# Varying an antibody Fv against a Thoeris anti-defense 2-like protein

The target was a bacterial Thoeris anti-defense 2-like domain-containing protein.

Target sequence, possibly a single domain: MTFEEILPEIKQGKKAIRQGWGGSELYIFEVQQPVEAGEAVTPYFLIRTKETPALSMFQPTVCDILADDWRLVD

Starting Fv, with heavy (H:) and light (L:) chains each numbered sequentially: VH: DVQLVESGGGLVQPGGSRKLSCAASGFTFFSYAMHWVRQAPEKGLEWVAYIKADSSKTYYADTVKGRFTISRDNPKNTLFLQMTSLRSEDTAMYYCARLGVGYTKDGPAEHVWGAGTTVTVSS VL: DIQLTQSPASLAVSLGQRVTISCRASESVDVDGLRDLQWYQQKPGQPPKLLIYAASRLASGVPARFSGSGSGTDFSLNIHPVEEDDIAMYFCQQDLKFPWTFGGGTKLEIK

A model of the two together, with the target as the first chain:
Amino acid sequence: MTFEEILPEIKQGKKAIRQGWGGSELYIFEVQQPVEAGEAVTPYFLIRTKETPALSMFQPTVCDILADDWRLVD
Amino acid sequence: DVQLVESGGGLVQPGGSRKLSCAASGFTFFSYAMHWVRQAPEKGLEWVAYIKADSSKTYYADTVKGRFTISRDNPKNTLFLQMTSLRSEDTAMYYCARLGVGYTKDGPAEHVWGAGTTVTVSS
Amino acid sequence: DIQLTQSPASLAVSLGQRVTISCRASESVDVDGLRDLQWYQQKPGQPPKLLIYAASRLASGVPARFSGSGSGTDFSLNIHPVEEDDIAMYFCQQDLKFPWTFGGGTKLEIK
């Protein structure tokens, strides 16, 4: 799947990965209704990895946006 | 046809340097992380190095850290391994590989290995 | 680093027999319910081929007579029935943590 094809699935709460990452990456997902200190925050993407800490901000690179190896996580 | 072809091996003296190349074809090289794996004669496999598709992350085996550098030229579909301060224990067949497993409904991407190139470190 | 210890180092069996190869990790390779252990087959003069990923999942095109089991630190590859095509080296590998590591390998021969 391309990023354009998988992006609607991610926005519906599904988890996605690129097959080409080939490392410690497990999946990305959207935080749809984030709250910080009682205040609403705009949505953003997180990535879960096998590393510590396991969660960090996901900011897609041009390579990620142009990739066609996006897949849904089981 | 998906293919990886290593080159640049050969005989080198201890303390010497060598740069290996890996030419990729038949897939979108810039989308995939790449690995080097080596195998000493009559021995097991040793993972050597990893580079992310955009070169933003690299990892090395402890045995080569500080001596080897993995790099890539995405426009030329080429992966590299710069080796310095070579030792006799670095003597091996060096494989270029596209590896990794993800938990998807379709399973992991197909692994791709080159045929390897031999580096021999001997006086 | 996570060390993987394979046993036996070699074995010879008759066609049709069952083979069990053991892989022990120096620390757990489980994360989030995932078991980060693979099995590879390597025939002479060839690069490795993925057989099993995630401890027990069969890679595409691999015959069902191969199976994997285990969790935590103790894992097994099972081959039953053994066929002539199975003469090879077998390696376990973990991808939980960098550096990725392989077991020492097991040579399978037919009597």
């Amino acid at each position: 799947m391309t990023f354009e094809e998988i992006l609607p699935e991610i926005k519906q709460g599904k988890k996605a990965i690129r097959q080409g990452w080939g490392g410690s990456e497990l999946y990305i997902f959207e935080v749809q209704q984030p709250v910080e200190a009682g205040e609403a925050v705009t949505p953003y993407f997180l990535i879960r990895t096998k590393e510590t800490p396991a969660l960090s901000m996901f900011q897609p690179t041009v390579c990620d946006i142009l990739a066609d190896d996006w897949r849904l996580v089981d | 046809d998906v293919q990886l072809v290593e080159s640049g091996g050969g005989l080198v003296q201890p303390g010497g340097s060598r740069k290996l190349s890996c030419a990729a074809s038949g897939f979108t090289f810039f989308s995939y992380a790449m690995h080097w794996v080596r195998q000493a004669p009559e021995k097991g496999l040793e993972w050597v190095a990893y580079i992310k598709a955009d070169s933003s992350k690299t990892y090395y085996a402890d045995t080569v850290k500080g001596r080897f550098t993995i790099s890539r030229d995405n426009p030329k579909n080429t992966l590299f391994l710069q080796m310095t301060s070579l030792r006799s224990e670095d003597t091996a067949m060096y494989y270029c590989a596209r590896l990794g497993v993800g938990y998807t409904k379709d399973g992991p991407a197909e692994h791709v290995w080159g045929a390897g190139t031999t580096v021999t470190v001997s006086s | 680093d996570i060390q993987l210890t394979q046993s036996p180092a070699s074995l010879a069996v008759s066609l049709g027999q069952r083979v069990t190869i053991s892989c022990r990790a120096s620390e757990s390779v489980d994360v989030d319910g995932l078991r980060d252990l693979q099995w590879y087959q390597q025939k002479p003069g060839q690069p490795p081929k993925l057989l099993i990923y995630a401890a027990s999942r069969l890679a595409s095109g691999v015959p069902a007579r191969f199976s994997g089991s285990g969790s935590g630190t103790d894992f097994s590859l099972n081959i039953h029935p053994v066929e002539e095509d199975d003469i090879a080296m077998y390696f376990c590998q973990q991808d939980l943590k960098f550096p990725w590591t392989f077991g020492g390998g097991t040579k399978l021969e037919i009597k």

Nothing here was measured: all structures and effects on binding were predicted by computation.

## Variant 1

The replacements were H:S31->W, H:A33->W and H:D54->H. The backbones of H:S31 and H:A33 had hydrogen-bonded to target R18 and G20, respectively, while H:D54 grazed target T61 and C63.

The modelled interaction became much weaker, and the starting design remained the baseline. No reliable pose emerged, so new contacts could not be assigned. Two tryptophans may have been too bulky where the backbone approached the target so closely.

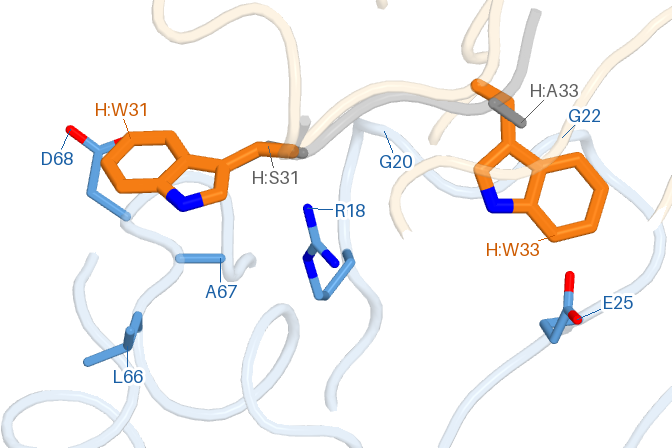
H:A33->W and H:S31->W near target R18, G20 and G22, with old side chains gray, new ones orange and target residues blue. The close-ups each come from a single predicted structure, whose polar contacts are dashed; the text follows the consensus of the predictions, so the two can differ.

## Variant 2

H:V101->P, H:Y103->N and H:T104->I all lay in CDR-H3. H:V101 had made no lasting contact, H:Y103 had shared a backbone hydrogen bond with target D74, and H:T104 had rested against target R71.

This variant was expected to be a stronger binder and became the baseline. H:P101 packed against target I17 and Q19, and H:I104 against Q19 and R71. H:N103 kept the backbone bond and added a hydrogen bond to the backbone of target L26. Better contact along the loop probably outweighed the hydrogen bonds lost by H:S31 and H:Y50, though no single replacement could be credited.

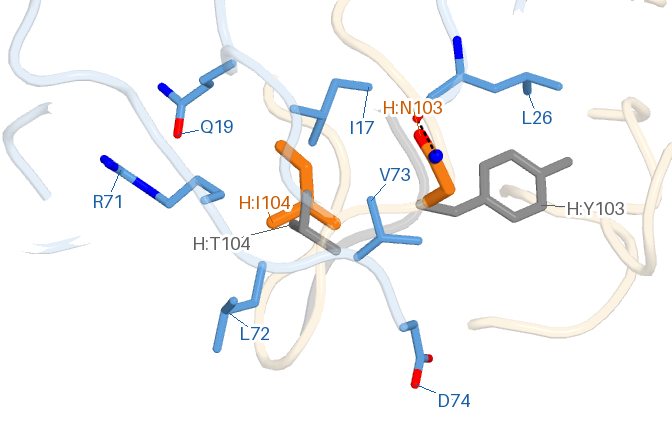
H:Y103->N and H:T104->I beside target Q19, L26, R71 and D74.

## Variant 3

H:D106->S in CDR-H3 accompanied L:L96->A in CDR-L3. The aspartate had lacked a steady partner, and the leucine had leaned on target K50.

The modelled interaction strengthened, and both were carried forward. H:S106 only brushed target R71, as L:A96 did K50, but L:V31 now packed against target K50 and H:P101 against target W21. Smaller side chains may have let their neighbours settle closer.

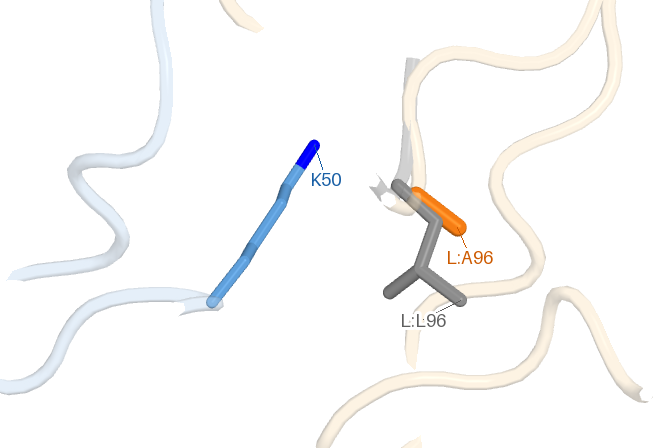
L:L96->A next to target K50.

## Variant 4

Next came H:A109->P in CDR-H3 and L:D36->N in CDR-L1. In the baseline, the alanine touched target Q19 and the aspartate formed a salt bridge with target K50.

The prediction was a stronger binder, which became the new baseline. L:N36 hydrogen-bonded to K50 and packed against it, while H:P109 kept only marginal contact with Q19. A neutral amide may have sufficed because L:D95 also offered K50 a charge, and proline may have stiffened the loop. Some heavy-chain contacts were lost, so contacts alone did not explain the gain.

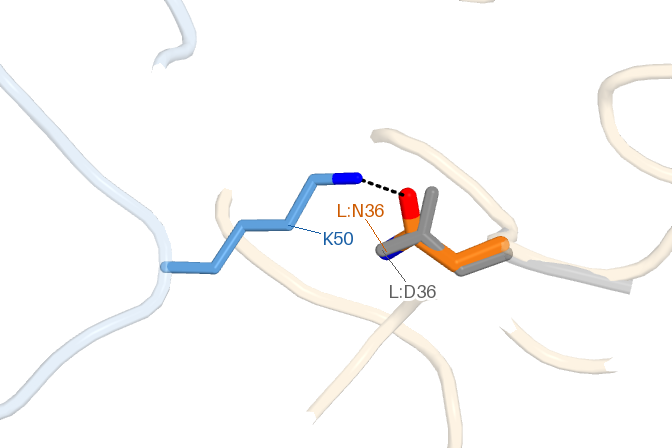
L:D36->N beside target K50.

## Variant 5

This variant combined H:K105->R, H:P109->R and L:L34->D. H:K105 had paired its backbone with target L72 and packed against L72 and D74. H:P109 had grazed target Q19, and L:L34 target L26 and K50.

It was expected to be a much weaker binder and was dropped. H:R105 lay against target Y27 and V73 instead, and H:R109 hydrogen-bonded to the target backbone at Q19 and W21. H:N103 lost its bond to target L26, suggesting that the long arginines had shifted CDR-H3.

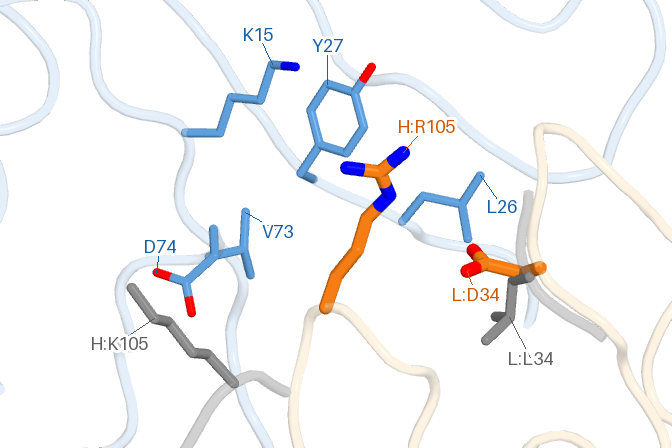
H:K105->R and L:L34->D near target L26, Y27, V73 and D74, with the old binder overlaid on the new pose.

## Variant 6

H:N103->F was paired with the reversion L:N36->D. H:N103 had hydrogen-bonded to the target backbone at L26 and D74 and touched V73, while L:N36 had bonded to target K50.

The modelled interaction weakened sharply, leaving the baseline unchanged. L:D36 regained its salt bridge, but H:F103 kept only the V73 contact. A phenyl ring cannot replace an amide's hydrogen bonding, a likely cost, although the reversion may also have contributed.

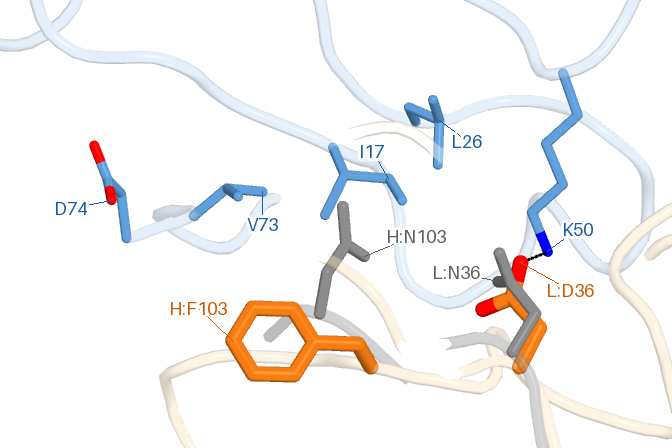
H:N103->F and L:N36->D with target L26, K50, V73 and D74.

## Variant 7

The replacements were H:Y32->D in CDR-H1 and H:I104->Y in CDR-H3. Both old residues had packed against target Q19, with H:Y32 also covering G20 and H:I104 also reaching R71.

A much weaker binder was predicted, and neither was kept. H:D32 sat near target D69, where like charges probably repelled. H:Y104 found no stable contact, and the loop's backbone bonds to target L72 and D74 disappeared, perhaps because the ring did not fit.

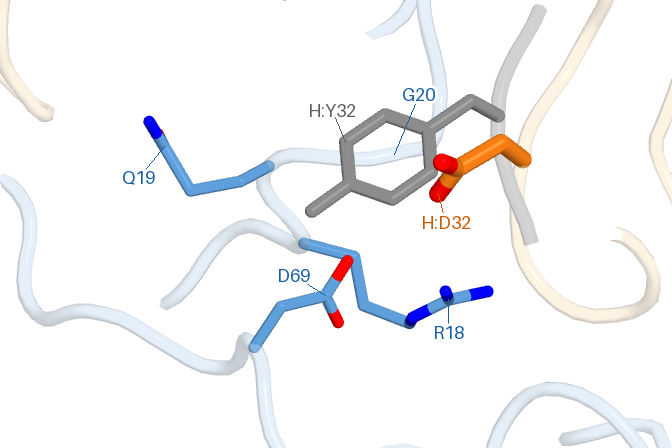
H:Y32->D among target R18, Q19, G20 and D69.

## Variant 8

H:K52->L in CDR-H2 came with H:L99->I in CDR-H3. The old residues had only skimmed target E25 and G22, respectively.

The modelled interaction got weaker, so the baseline stood. The new residues made the same faint contacts, but H:A33 no longer packed against target G22. Removing a positive charge near E25 may have hurt, as may isoleucine's branching close to the backbone.

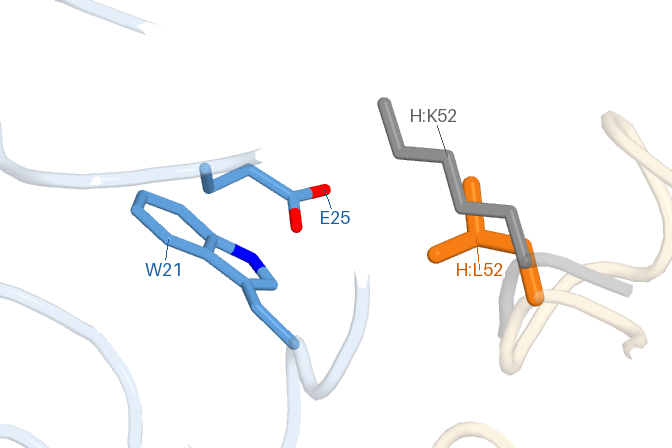
H:K52->L near target W21 and E25.

## Variant 9

This variant carried H:L99->K, L:D32->S and L:F98->Y. L:D32 had formed a salt bridge with target R48 and a hydrogen bond with Y27. L:F98 had lain against target G23, and H:L99 had grazed G22.

It was expected to be a weaker binder and was set aside. All three new side chains touched the target only lightly. Serine, short and uncharged, could not reproduce the salt bridge, which was plausibly part of the cost.

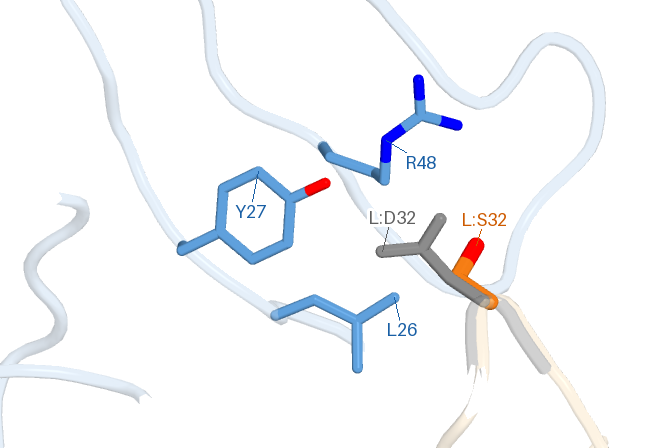
L:D32->S beside target L26, Y27 and R48.

## Variant 10

H:S56->L, H:L99->Y and H:P101->V were made together. H:S56 had no regular partner, H:L99 had skimmed target G22, and H:P101 had packed against target I17 and Q19.

The modelled interaction became far weaker, and the baseline was retained. H:L56 remained without a partner, H:Y99 pressed against G22, and H:V101 kept proline's contacts while adding a backbone bond to Q19. However, H:N103 lost its bonds to target L26 and D74. The local gains apparently came at the expense of the loop's overall fit.

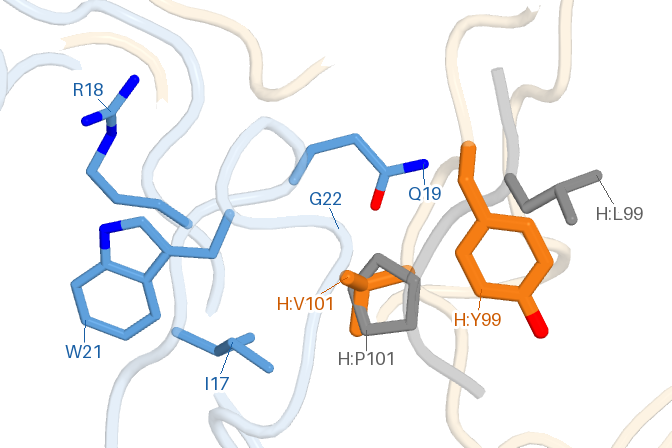
H:P101->V and H:L99->Y near target I17, Q19 and G22.

## Variant 11

Two reversions, H:I104->T and H:S106->D, joined H:P109->V. H:I104 had spanned target Q19 and R71, while H:S106 had brushed R71 and H:P109 had brushed Q19.

The result was expected to be a much weaker binder and was discarded. H:T104 reached only R71, H:D106 formed no salt bridge with it, and H:V109 had no steady contact. Reduced packing and a looser loop may both have mattered, though the contact changes were small for so large an effect.

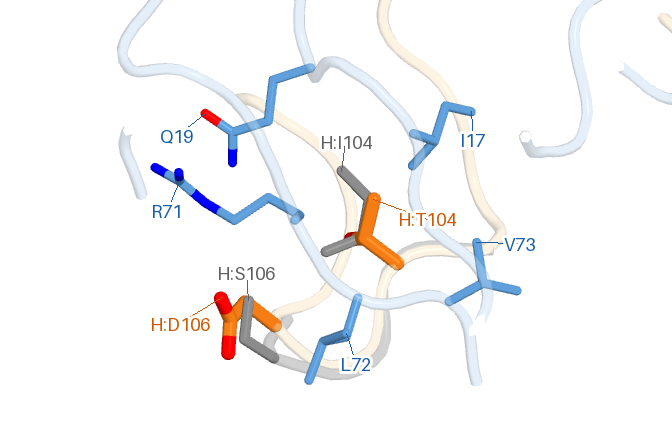
H:I104->T and H:S106->D near target Q19 and R71.

## Variant 12

H:F30->S, H:Y59->H and H:L99->F altered each heavy-chain CDR. H:F30 had made no persistent contact, H:Y59 had hydrogen-bonded to target E51, and H:L99 had grazed target G22.

The modelled interaction grew stronger, making this the baseline. H:S30 still had no partner, H:H59 only brushed E51, and H:F99 only brushed G22. These contacts did not explain the improvement.

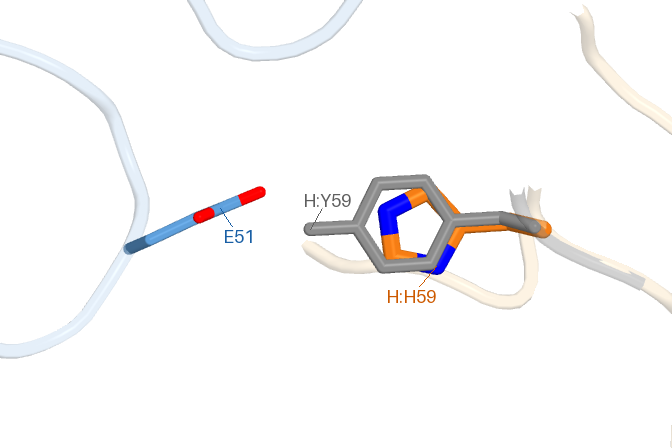
H:Y59->H next to target E51.

## Variant 13

The replacements were H:H35->Y, H:Y50->H and H:N103->I. H:H35 had bonded to the backbone of target G22, H:Y50 had covered G23, and H:N103 had engaged target L26, V73 and D74.

This variant was predicted to be a much weaker binder and was not kept. H:Y35 preserved the G22 bond, but H:H50 left G23 and H:I103 lost the L26 bond. H:K52 gained a salt bridge to target E25 as H:K57 lost one to E51. The missing ring contact and amide probably both contributed.

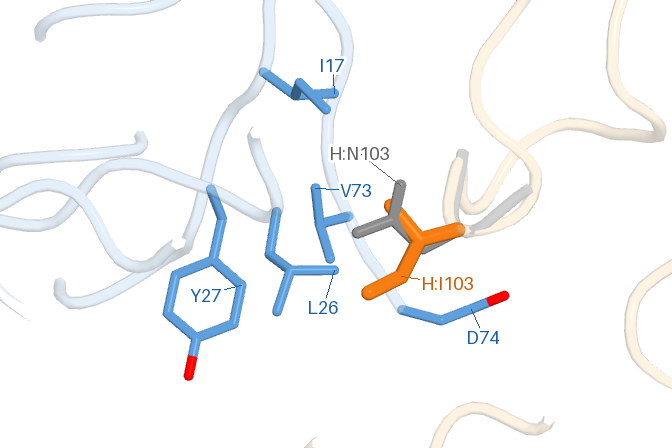
H:N103->I beside target L26, V73 and D74.

## Variant 14

H:Y50->N accompanied the reversions H:N103->Y and H:I104->T. On the target, H:Y50 had touched G23, H:N103 had held L26, V73 and D74, and H:I104 had met Q19 and R71.

The modelled interaction weakened greatly, and the baseline held. H:N50 made no lasting contact, H:Y103 kept only the backbone bond to D74, and H:T104 touched only R71. New contacts elsewhere, including a hydrogen bond from H:S106 to target R71, seemingly could not compensate.

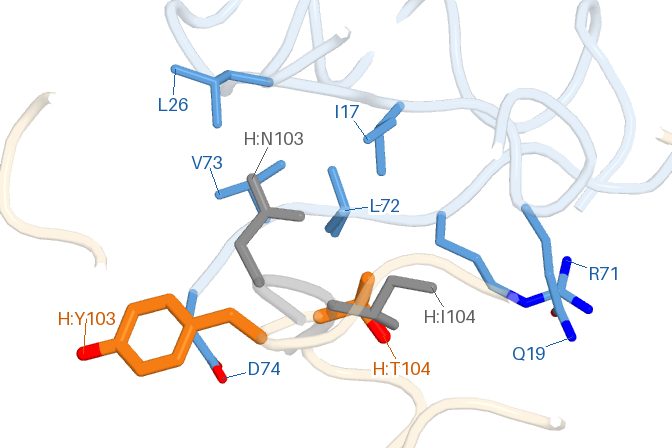
H:N103->Y and H:I104->T with target Q19, L26, R71 and D74.

## Variant 15

H:H59->N was combined with H:P101->Q. The histidine had skimmed target E51, and the proline had nestled against target I17, Q19 and W21.

A weaker binder was expected, so neither was adopted. H:N59 had no steady partner, and H:Q101 gained a backbone bond to Q19 but lost W21. As in the variant with valine here, H:N103 lost its bond to target L26 and H:I104 left Q19, suggesting that proline helped position the residues after it.

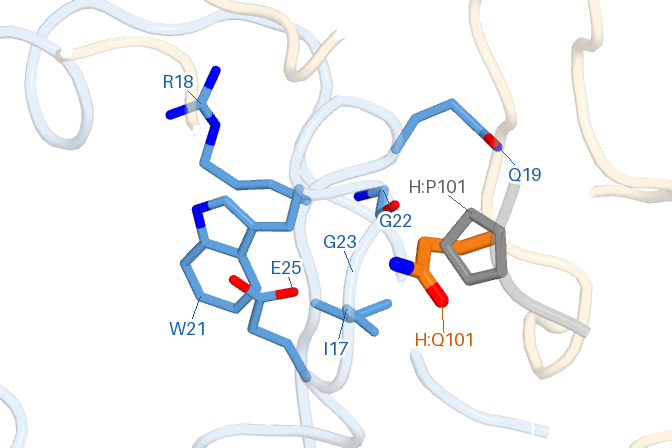
H:P101->Q near target I17, Q19 and W21.

## Variant 16

H:F99->Y and H:N103->T both changed CDR-H3. H:F99 had lightly touched target G22, and H:N103 had bonded to target L26 and D74 while resting on V73.

The modelled interaction got much weaker, and the baseline stayed. H:Y99 still only grazed G22. H:T103 kept both hydrogen bonds but lost the V73 packing, and H:E110 left target Q19. Asparagine's shape may have mattered alongside its bonding, or the added hydroxyl of H:Y99 may have been poorly tolerated.

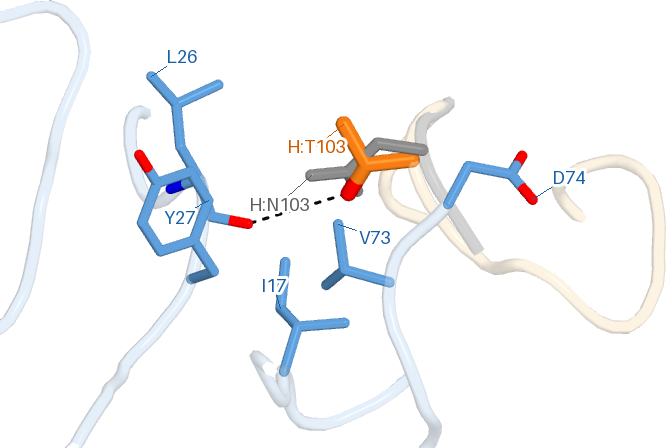
H:N103->T beside target L26, V73 and D74.

## The resulting design

The best design was variant 12, which also carried the replacements of variants 2, 3 and 4. It was expected to be a much stronger binder than the starting Fv, and its interface was predicted with confidence.

Final sequence: VH: DVQLVESGGGLVQPGGSRKLSCAASGFTFSSYAMHWVRQAPEKGLEWVAYIKADSSKTHYADTVKGRFTISRDNPKNTLFLQMTSLRSEDTAMYYCARFGPGNIKSGPPEHVWGAGTTVTVSS VL: DIQLTQSPASLAVSLGQRVTISCRASESVDVDGLRNLQWYQQKPGQPPKLLIYAASRLASGVPARFSGSGSGTDFSLNIHPVEEDDIAMYFCQQDAKFPWTFGGGTKLEIK

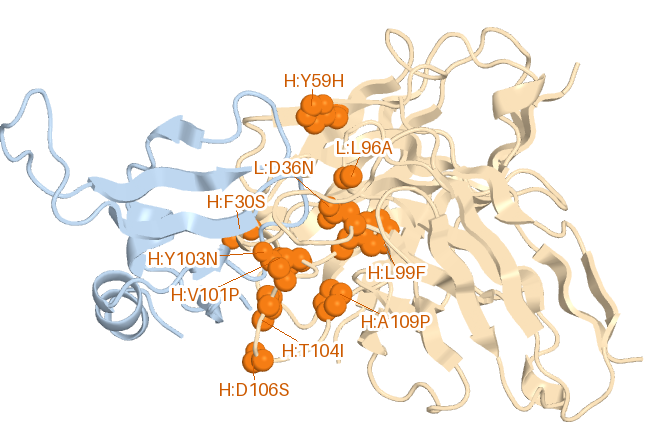
The whole final complex, with the target pale blue, the binder pale orange and side chains that differ from the start as orange spheres.

## What this target wants from a binder

Because replacements always came in groups, the preferences at single positions were inferences. Above all, the predictions favored a CDR-H3 whose backbone paired with target L72 and D74 through H:K105 and H:N103. That arrangement went with a rigid H:P101 against target I17, Q19 and W21, a small amide at H:N103 reaching the backbone of target L26, and an aliphatic H:I104 across target Q19 and R71.

Over target G20, G22 and G23, where the lack of side chains left the backbone accessible, the predictions favored a small H:A33, a hydrogen bond from H:H35, and the aromatic rings of H:Y32, H:Y50, L:F98 and L:W100. They also favored complementary charges, with L:D32 and L:D95 facing target R48 and K50, and H:K57 and L:R57 facing target E51 and D74. Neutral L:N36 and L:V31 completed the site around K50.

The predictions argued against bulky residues at H:S31 and H:A33, an acid near target D69, removing the charge that faced target R48, and gaining a local contact at the cost of dislodging CDR-H3.